# A nanobody against a nuclear transport factor 2 family protein

## The starting design

The starting design is a nanobody of 118 residues, modelled against a nuclear transport factor 2 family protein from Niveispirillum. Residues are numbered sequentially along each chain, not by an antibody scheme.

Target: MTNGTYTASAPAGAEDWVSAFFRTADACDADALAASFAERIDMRFANNPPATTREEARDGLRAFLTHLTGMRHEAHARFTDGEGVVQLATVTYILPGGREVPLPVASHLRRNEAALIDRLWIYIDLAPLFAHP

Starting nanobody: QVQLQESGGGLVQPGGSLRLSCAASGSTFNILSMGWYRQVPGKERELVATISFTDVTKFADSARGRFTISRGNAKNTVYLQMNNLKPEDTAVYYCWSIRLFQVRERTWGQGTQVTVSS

Folding the sequences together gives this model.
Amino acid sequence: MTNGTYTASAPAGAEDWVSAFFRTADACDADALAASFAERIDMRFANNPPATTREEARDGLRAFLTHLTGMRHEAHARFTDGEGVVQLATVTYILPGGREVPLPVASHLRRNEAALIDRLWIYIDLAPLFAHP
Amino acid sequence: QVQLQESGGGLVQPGGSLRLSCAASGSTFNILSMGWYRQVPGKERELVATISFTDVTKFADSARGRFTISRGNAKNTVYLQMNNLKPEDTAVYYCWSIRLFQVRERTWGQGTQVTVSS
């Protein structure tokens, strides 16, 4: 049985935590992102093996993000299910030389009782980003 | 898992050239960077060159200007072109790779000997 309510939202006024997360991501700031993570986190980026600690997640994010010259998310919808949020978006990765790679992405974010992220599941097909000329 | 197969090492005179190849196989779609380290007996491995999935390259000072690194049409093959070789370039050259979200678990090849002597 479903237990949640799914809404698309565009809050006015103060920035909600999901919007703040993606703004931090779009700044390509892996350390700031990791500051929002629980010590134990289930982070899954596409089909890669999961990162299970804050430090693993930070190191993986830093290693990935340092190859980009920019990133931006355009949110299309959000769905909430009790303690979690799923955001549907287009993420555009910006590469050295100015090439832009827009990809559909779904992100599932959940916070623990301390308001730290303990689940970050990023559903995306990264193949176009890793394609070589 | 990723497996790395090196080739192209050998004996060459000072001033000569060699081209090393490294072919990656297995779960290769998430390789963040590939490159080359070298090791002289009794010393630590040292970086020679890297190439990222965005084709950004980096070189050790000792290699800059003499070596180039490139990616082959096979996408997961990397070449190290070594020109104007000197005796101090004599070493075992190791291909390595790093995958997305497993940056602490470098994958290494078995090494290929490069010997520069007259």
């Amino acid at each position: 049985m479903t237990n949640g309510t799914y809404t698309a939202s565009a809050p006015a006024g103060a920035e909600d935590w999901v919007s703040a997360f993606f703004r931090t991501a779009d700044a390509c700031d892996a350390d700031a992102l990791a500051a929002s993570f629980a010590e134990r986190i289930d982070m899954r980026f596409a089909n890669n093996p999961p990162a299970t600690t804050r430090e693993e997640a930070r190191d993986g994010l830093r290693a990935f993000l340092t190859h980009l010259t920019g990133m931006r998310h355009e949110a299309h919808a959000r769905f909430t299910d009790g303690e979690g949020v799923v955001q549907l978006a287009t993420v555009t990765y910006i590469l050295p030389g100015g090439r832009e790679v827009p990809l559909p992405v779904a992100s599932h974010l959940r916070r623990n009782e301390a308001a730290l992220i303990d689940r970050l599941w990023i559903y995306i097909d990264l193949a176009p980003l890793f394609a070589h000329p | 898992q990723v497996q790395l197969q090196e080739s192209g090492g050998g004996l060459v005179q000072p001033g000569g050239s060699l081209r090393l190849s490294c072919a990656a196989s297995g779960s290769t779609f998430n390789i963040l960077s590939m490159g080359w380290y070298r090791q002289v007996p009794g010393k630590e491995r040292e970086l020679v060159a890297t190439i990222s999935f965005t084709d950004v390259t980096k070189f050790a000072d000792s290699a800059r200007g003499r070596f180039t690194i490139s990616r082959g049409n096979a996408k997961n093959t990397v070449y190290l072109q070594m020109n104007n070789l000197k005796p101090e370039d004599t070493a075992v050259y190791y291909c390595w790779s790093i995958r997305l979200f497993q940056v602490r678990e470098r994958t290494w090849g078995q090494g290929t000997q490069v010997t520069v002597s007259s």

All three binding loops meet the target. In CDR1, Asn30 hydrogen-bonds to target Asn48, while Leu32 lies against target Ala63, Phe64 and Phe130. In CDR2, Phe53 meets target Phe64, His67, Leu129 and Phe130, and Thr54 and Val56 rest on target Pro96.

In CDR3, Leu100 and Phe101 cover a patch around target Phe45, Val103 leans on target Asp59 and Ala63, and Arg104 forms a salt bridge with that aspartate. Framework Arg71 hydrogen-bonds to target His132.

Every structure and outcome here comes from computation, not measurement. Each step makes substitutions in the parent, the best design so far, and is judged against it.

## Step 1: Valine in place of Leu100, glutamate in place of Phe101

Should the binder carry valine in place of Leu100 and glutamate in place of Phe101, its predicted affinity falls sharply. The parent's leucine touches target Phe45, Asn48 and Phe64, and its phenylalanine touches target Met43, Phe45, Ala51 and Gly60. The variant cannot be placed reliably. Burying a charge on this greasy surface is plausibly costly, but the two substitutions cannot be separated.

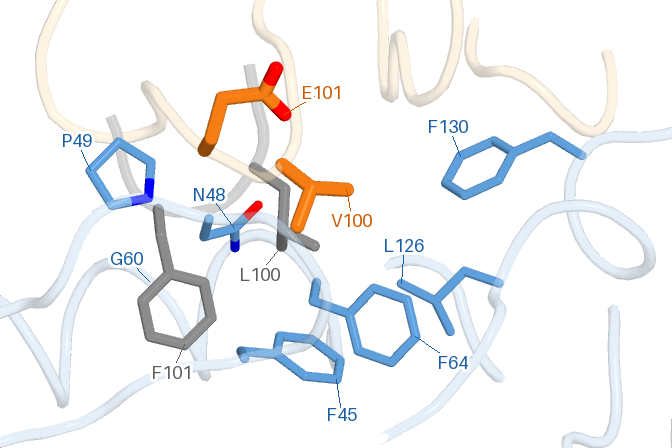
Val100 and Glu101 near target Phe45, Asn48 and Phe64, with old side chains gray, new ones orange and target residues blue. Each close-up shows one of several predicted models, with close polar atoms joined by dashes; the text goes by what most predictions agree on, which may be fewer bonds.

## Step 2: Phenylalanine in place of Thr54

With phenylalanine in place of Thr54, modelled binding is far weaker than in the parent. The small threonine rests against target Pro96, whereas the variant has no dependable position on the target. This part of CDR2 may lack room for a ring.

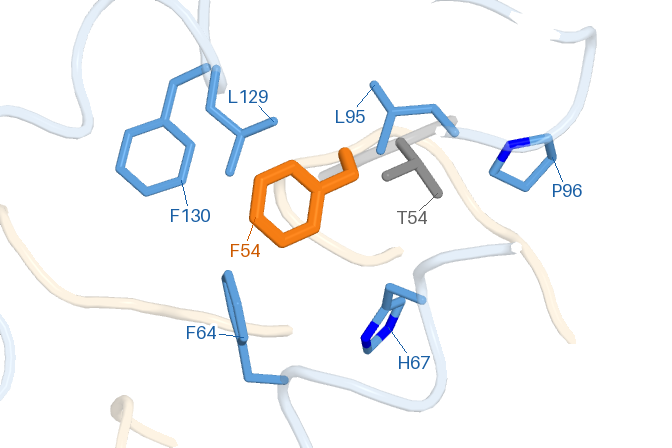
Phenylalanine in place of Thr54, with target Leu95, Pro96 and Leu129.

## Step 3: Tyrosine in place of Phe101

Relative to the parent, tyrosine in place of Phe101 makes a poorer predicted binder. The ring keeps its partners and adds target Asn48, so lost contacts do not explain the result. Perhaps the hydroxyl gives up water without finding a hydrogen bond in return.

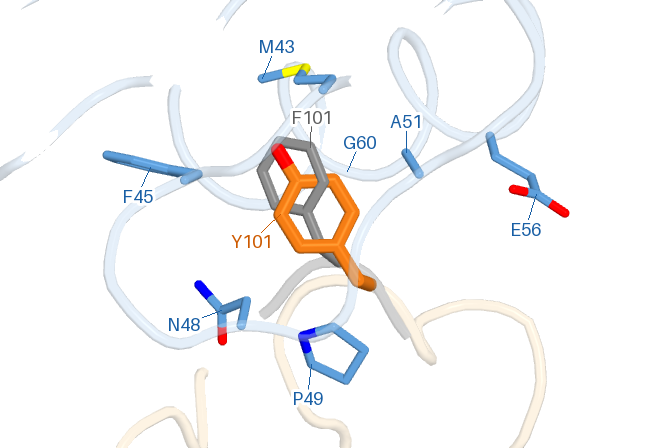
Tyrosine in place of Phe101, with target Met43, Phe45, Asn48 and Gly60.

## Step 4: Phenylalanine in place of Leu32

When phenylalanine goes in place of Leu32, binding is expected to weaken greatly. Leucine fits among target Ala63, Phe64 and Phe130, but with the larger, rigid ring the binder's placement becomes uncertain. Hydrophobicity alone seems insufficient here.

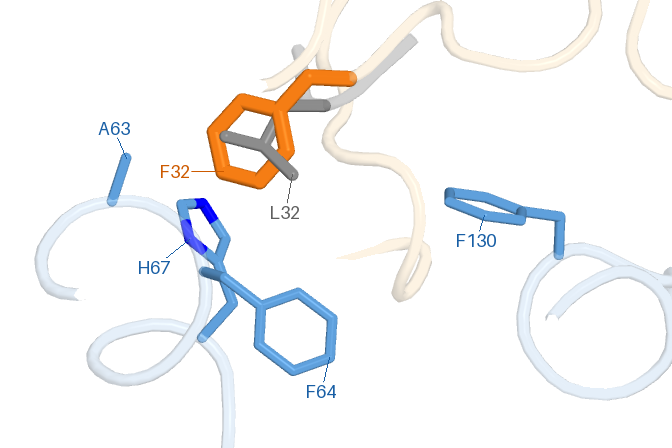
Phenylalanine in place of Leu32, with target Ala63, Phe64, His67 and Phe130.

## Step 5: Lysine in place of Phe101

With lysine in place of Phe101, the parent is predicted to be much the better binder. No trustworthy arrangement of the complex emerges. The likely difficulty is a charged group facing target Met43 and Phe45, nonpolar side chains that cannot compensate it.

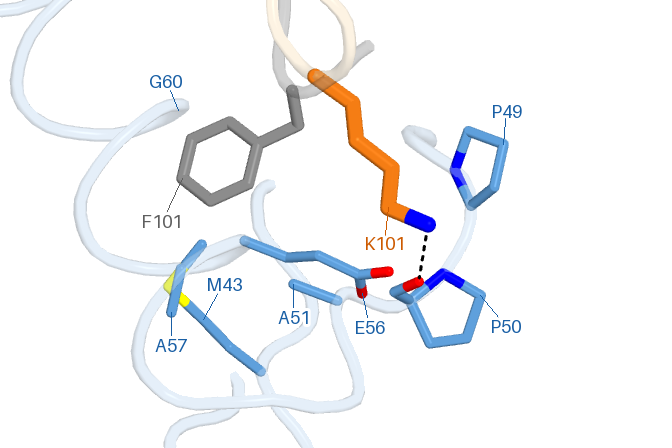
Lysine in place of Phe101, with target Met43, Ala51, Glu56 and Gly60.

## Step 6: Aspartate in place of Ser33

Putting aspartate in place of Ser33 gives a stronger predicted binder. Serine only grazes target His67, while the longer carboxylate side chain hydrogen-bonds to it, which probably explains the gain. In CDR2, Thr54 picks up target Leu95 and Phe53 loses target Phe64. The Asp33 variant becomes the parent.

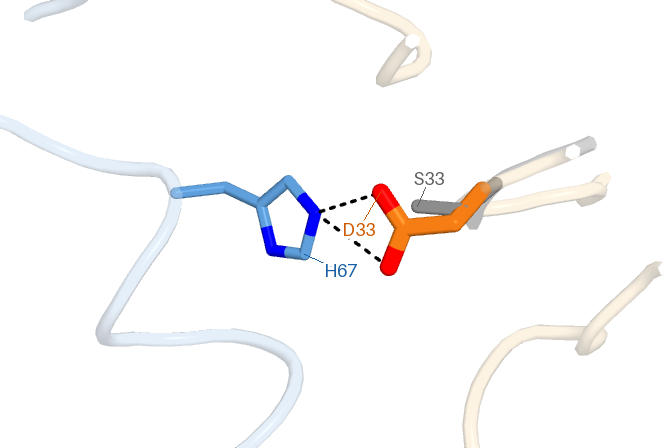
Aspartate in place of Ser33, with target His67.

## Step 7: Phenylalanine in place of Leu32, alongside Asp33

Should this new parent carry phenylalanine in place of Leu32, its computed affinity falls. This time the contacts can be read: the ring keeps target Ala63, Phe64 and His67 but loses Phe130. Binder Phe101 also leaves target Ala51. Leucine's branched shape seems the better fit.

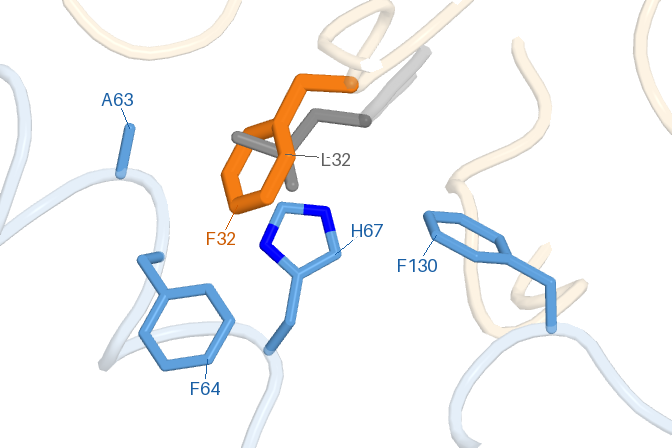
Phenylalanine in place of Leu32, shown with target Ala63, Phe64, His67 and Phe130.

## Step 8: Histidine in place of Phe53

In the variant with histidine in place of Phe53, predicted binding is much weaker. Phenylalanine lies against target His67, Leu129 and Phe130; with histidine, the model cannot settle on a binding position. A smaller, polar ring presumably covers this largely hydrophobic surface poorly.

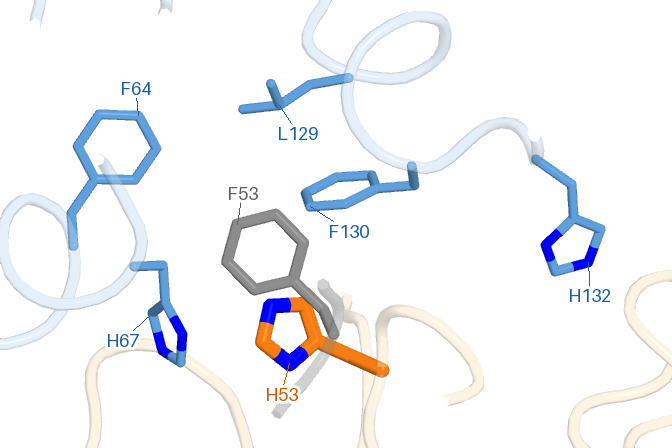
Histidine in place of Phe53, with target His67, Leu129 and Phe130.

## Step 9: Tyrosine in place of Asn30

Tyrosine in place of Asn30 improves on the parent's modelled binding. Asparagine hydrogen-bonds to target Asn48 and touches Phe130. Tyrosine gives up that bond but spreads across target Ala46, Asn48, Leu126 and Phe130. The broader packing appears to outweigh both the lost bond and binder Leu32's departure from target Phe64. Tyr30 joins Asp33 in the parent.

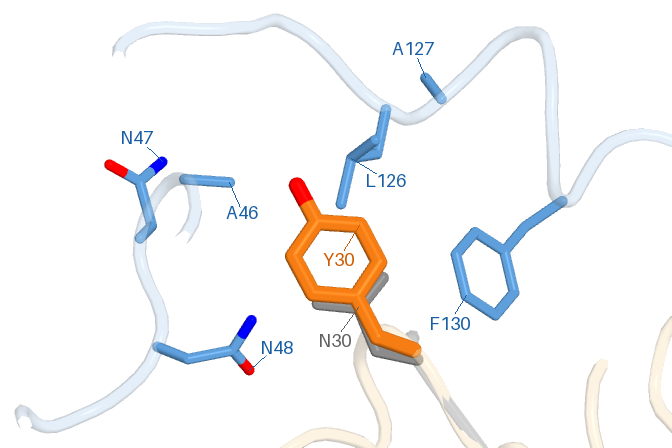
Tyrosine in place of Asn30, with target Ala46, Asn48, Leu126 and Phe130.

## Step 10: Glutamine in place of Leu32

With glutamine in place of Leu32, the interaction is expected to weaken. The amide keeps target Ala63 and His67 but, like phenylalanine, loses Phe130. Binder Tyr30 trades target Asn48 for a hydrogen bond to the backbone of target Ala127, which evidently does not compensate. Position 32 seems to need both leucine's shape and its nonpolar character.

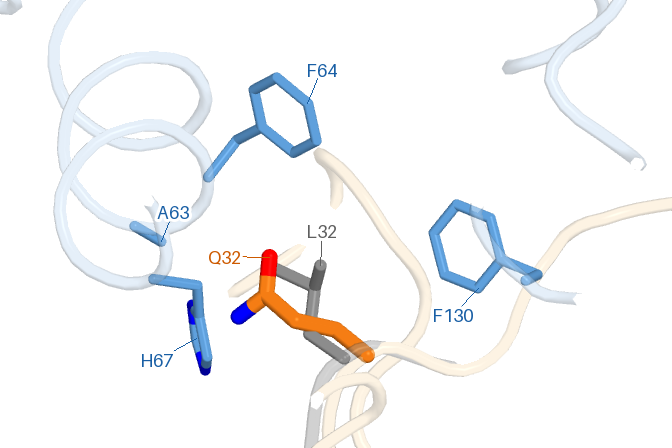
Glutamine in place of Leu32, with target Ala63, His67 and Phe130.

## Step 11: Glutamine in place of Val56

Glutamine in place of Val56 roughly matches the parent in predicted binding. Either side chain rests on target Pro96, suggesting that this contact tolerates a polar group. The parent keeps valine.

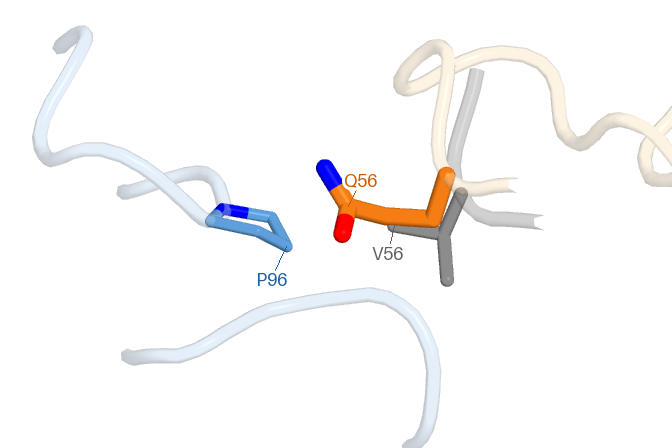
Glutamine in place of Val56, with target Pro96.

## Step 12: Glycine in place of Ile31, tryptophan in place of Phe101

Swapping in glycine for Ile31 and tryptophan for Phe101 leaves a far weaker predicted binder. Position 31 merely brushes target Phe130 either way, and tryptophan keeps most of phenylalanine's partners, losing target Ala51. In CDR1, however, Tyr30 leaves target Leu126, and Leu32 leaves target Ala63 and His67. Glycine may loosen that loop, or the bulky indole may shift the binder.

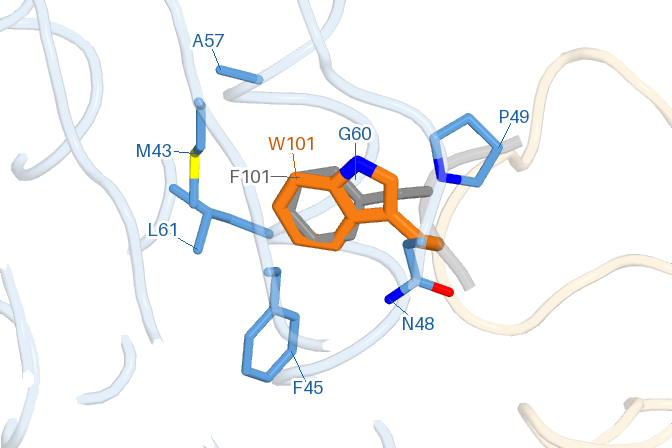
Tryptophan in place of Phe101, with target Met43, Phe45, Gly60 and Leu61.

## Step 13: Alanine in place of Leu100

Should the binder carry alanine in place of Leu100, its computed affinity holds about steady. Leucine's packing against target Phe45, Asn48 and Phe64 dwindles to a slight touch of target Asn48 and Gly60. Binder Leu32 regains target Phe64, perhaps offsetting the loss. A well-packed residue can thus be dispensable, although the parent retains leucine.

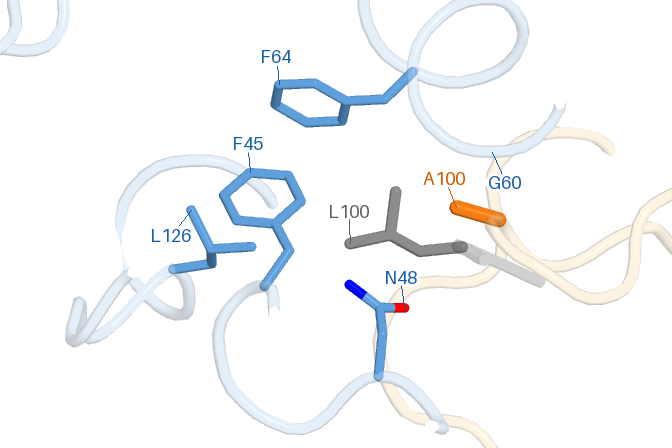
Alanine in place of Leu100, with target Phe45, Asn48, Gly60 and Phe64.

## Step 14: Leucine in place of Gln102

With leucine in place of Gln102, modelled binding is about as strong as in the parent. Glutamine skims target Pro49 and leucine sits firmly against it, but this probably peripheral contact brings no clear benefit. Gln102 stays.

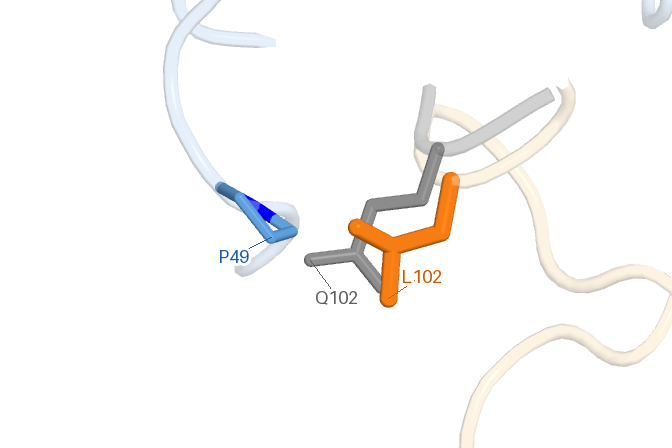
Leucine in place of Gln102, with target Pro49.

## Step 15: Tyrosine in place of Leu100

Relative to the parent, tyrosine in place of Leu100 makes a poorer predicted binder. It keeps leucine's partners and adds target Gly60, but neighboring binder Phe101 loses target Met43, Phe45 and Ala51. Since alanine is tolerated, the likely problem is bulk that displaces a more valuable neighbor.

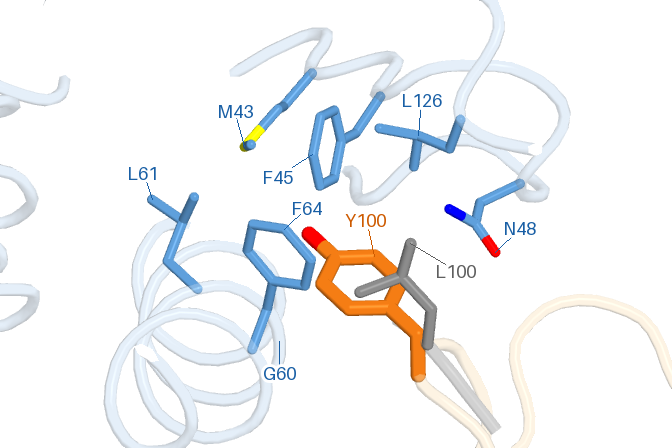
Tyrosine in place of Leu100, with target Met43, Phe45, Gly60 and Phe64.

## Step 16: Alanine in place of Ser52, methionine in place of Phe101

With alanine in place of Ser52 and methionine in place of Phe101, binding is expected to strengthen. Position 52 stays at the fringe of target His67. Methionine keeps target Met43, Phe45, Asn48 and Gly60 while releasing Ala51 and Leu61.

Elsewhere, binder Leu32 gains target Phe64, Leu100 gains target Phe130 and Gln102 gains target Pro49, while Tyr30 loses target Asn48. A flexible, nonpolar methionine may help the loops settle, but neither substitution is tested alone. Both enter the parent.

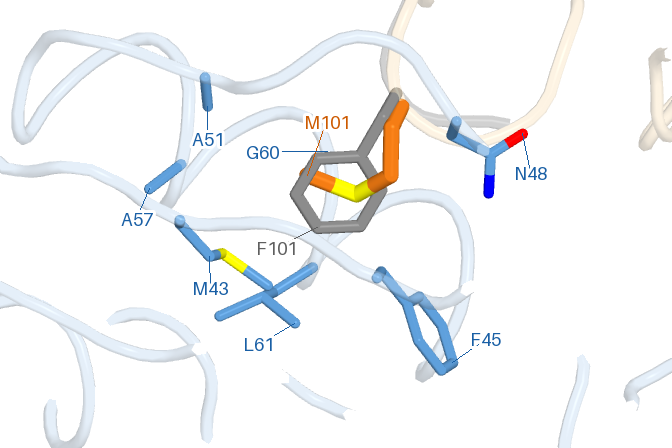
Methionine in place of Phe101, with target Met43, Phe45, Asn48 and Gly60.

## Step 17: Arginine in place of Ile31

With arginine in place of Ile31, the parent remains the better predicted binder. Both side chains hardly reach target Phe130, and binder Phe29 even gains target Asn47, Asn48 and Pro49. The contacts do not explain the decline.

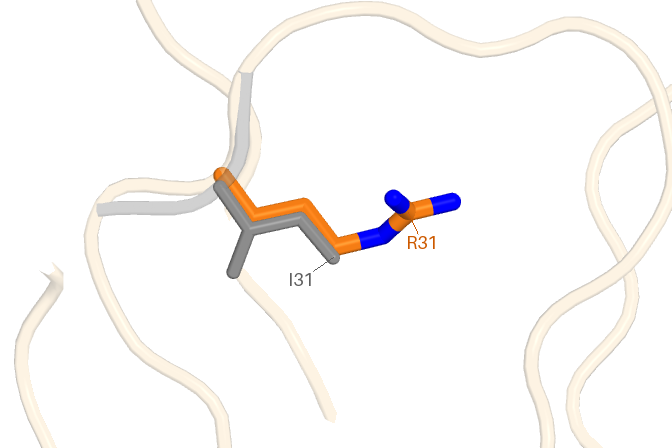
Arginine in place of Ile31, with no target residue near enough to draw.

## The final design

The best design comes from step 16 and carries Tyr30, Asp33, Ala52 and Met101. It is predicted to bind far better than the starting nanobody, and its interface is modelled with confidence.

Final nanobody: QVQLQESGGGLVQPGGSLRLSCAASGSTFYILDMGWYRQVPGKERELVATIAFTDVTKFADSARGRFTISRGNAKNTVYLQMNNLKPEDTAVYYCWSIRLMQVRERTWGQGTQVTVSS

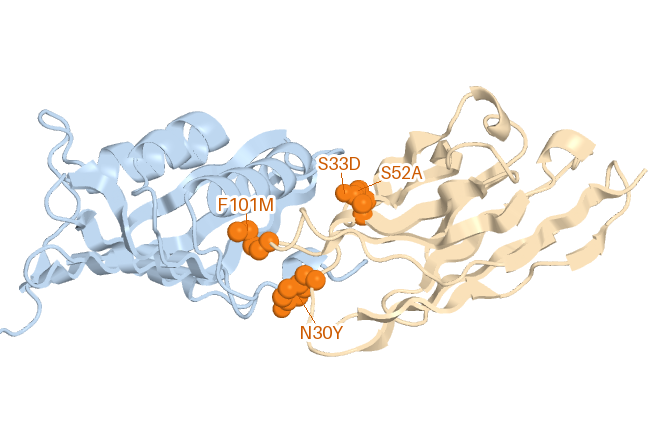
The final complex, with the target pale blue, the binder pale orange and the side chains that differ from the start as orange spheres.

## What this target wants from a binder

The predictions favor hydrophobic coverage of the surface around target Phe130, supplied by binder Tyr30, Leu32 and Phe53. Beside it, they favor aspartate at binder position 33, hydrogen-bonded to target His67. Against target Met43 and Phe45, they favor a moderately sized nonpolar residue at binder position 101: phenylalanine, or methionine together with Ala52. The polar links from binder Arg71 to target His132 and from Arg104 to target Asp59 persist, though their importance is untested.

The binder appears to tolerate glutamine at 56, alanine at 100 and leucine at 102. The predictions argue against rings at 32, 54 and 100, polar replacements at 32 and 53, and a charge or hydroxyl at 101. Tryptophan at 101 is suspect, though tried only with Gly31, and Ile31 is best retained despite its slight contact with the target.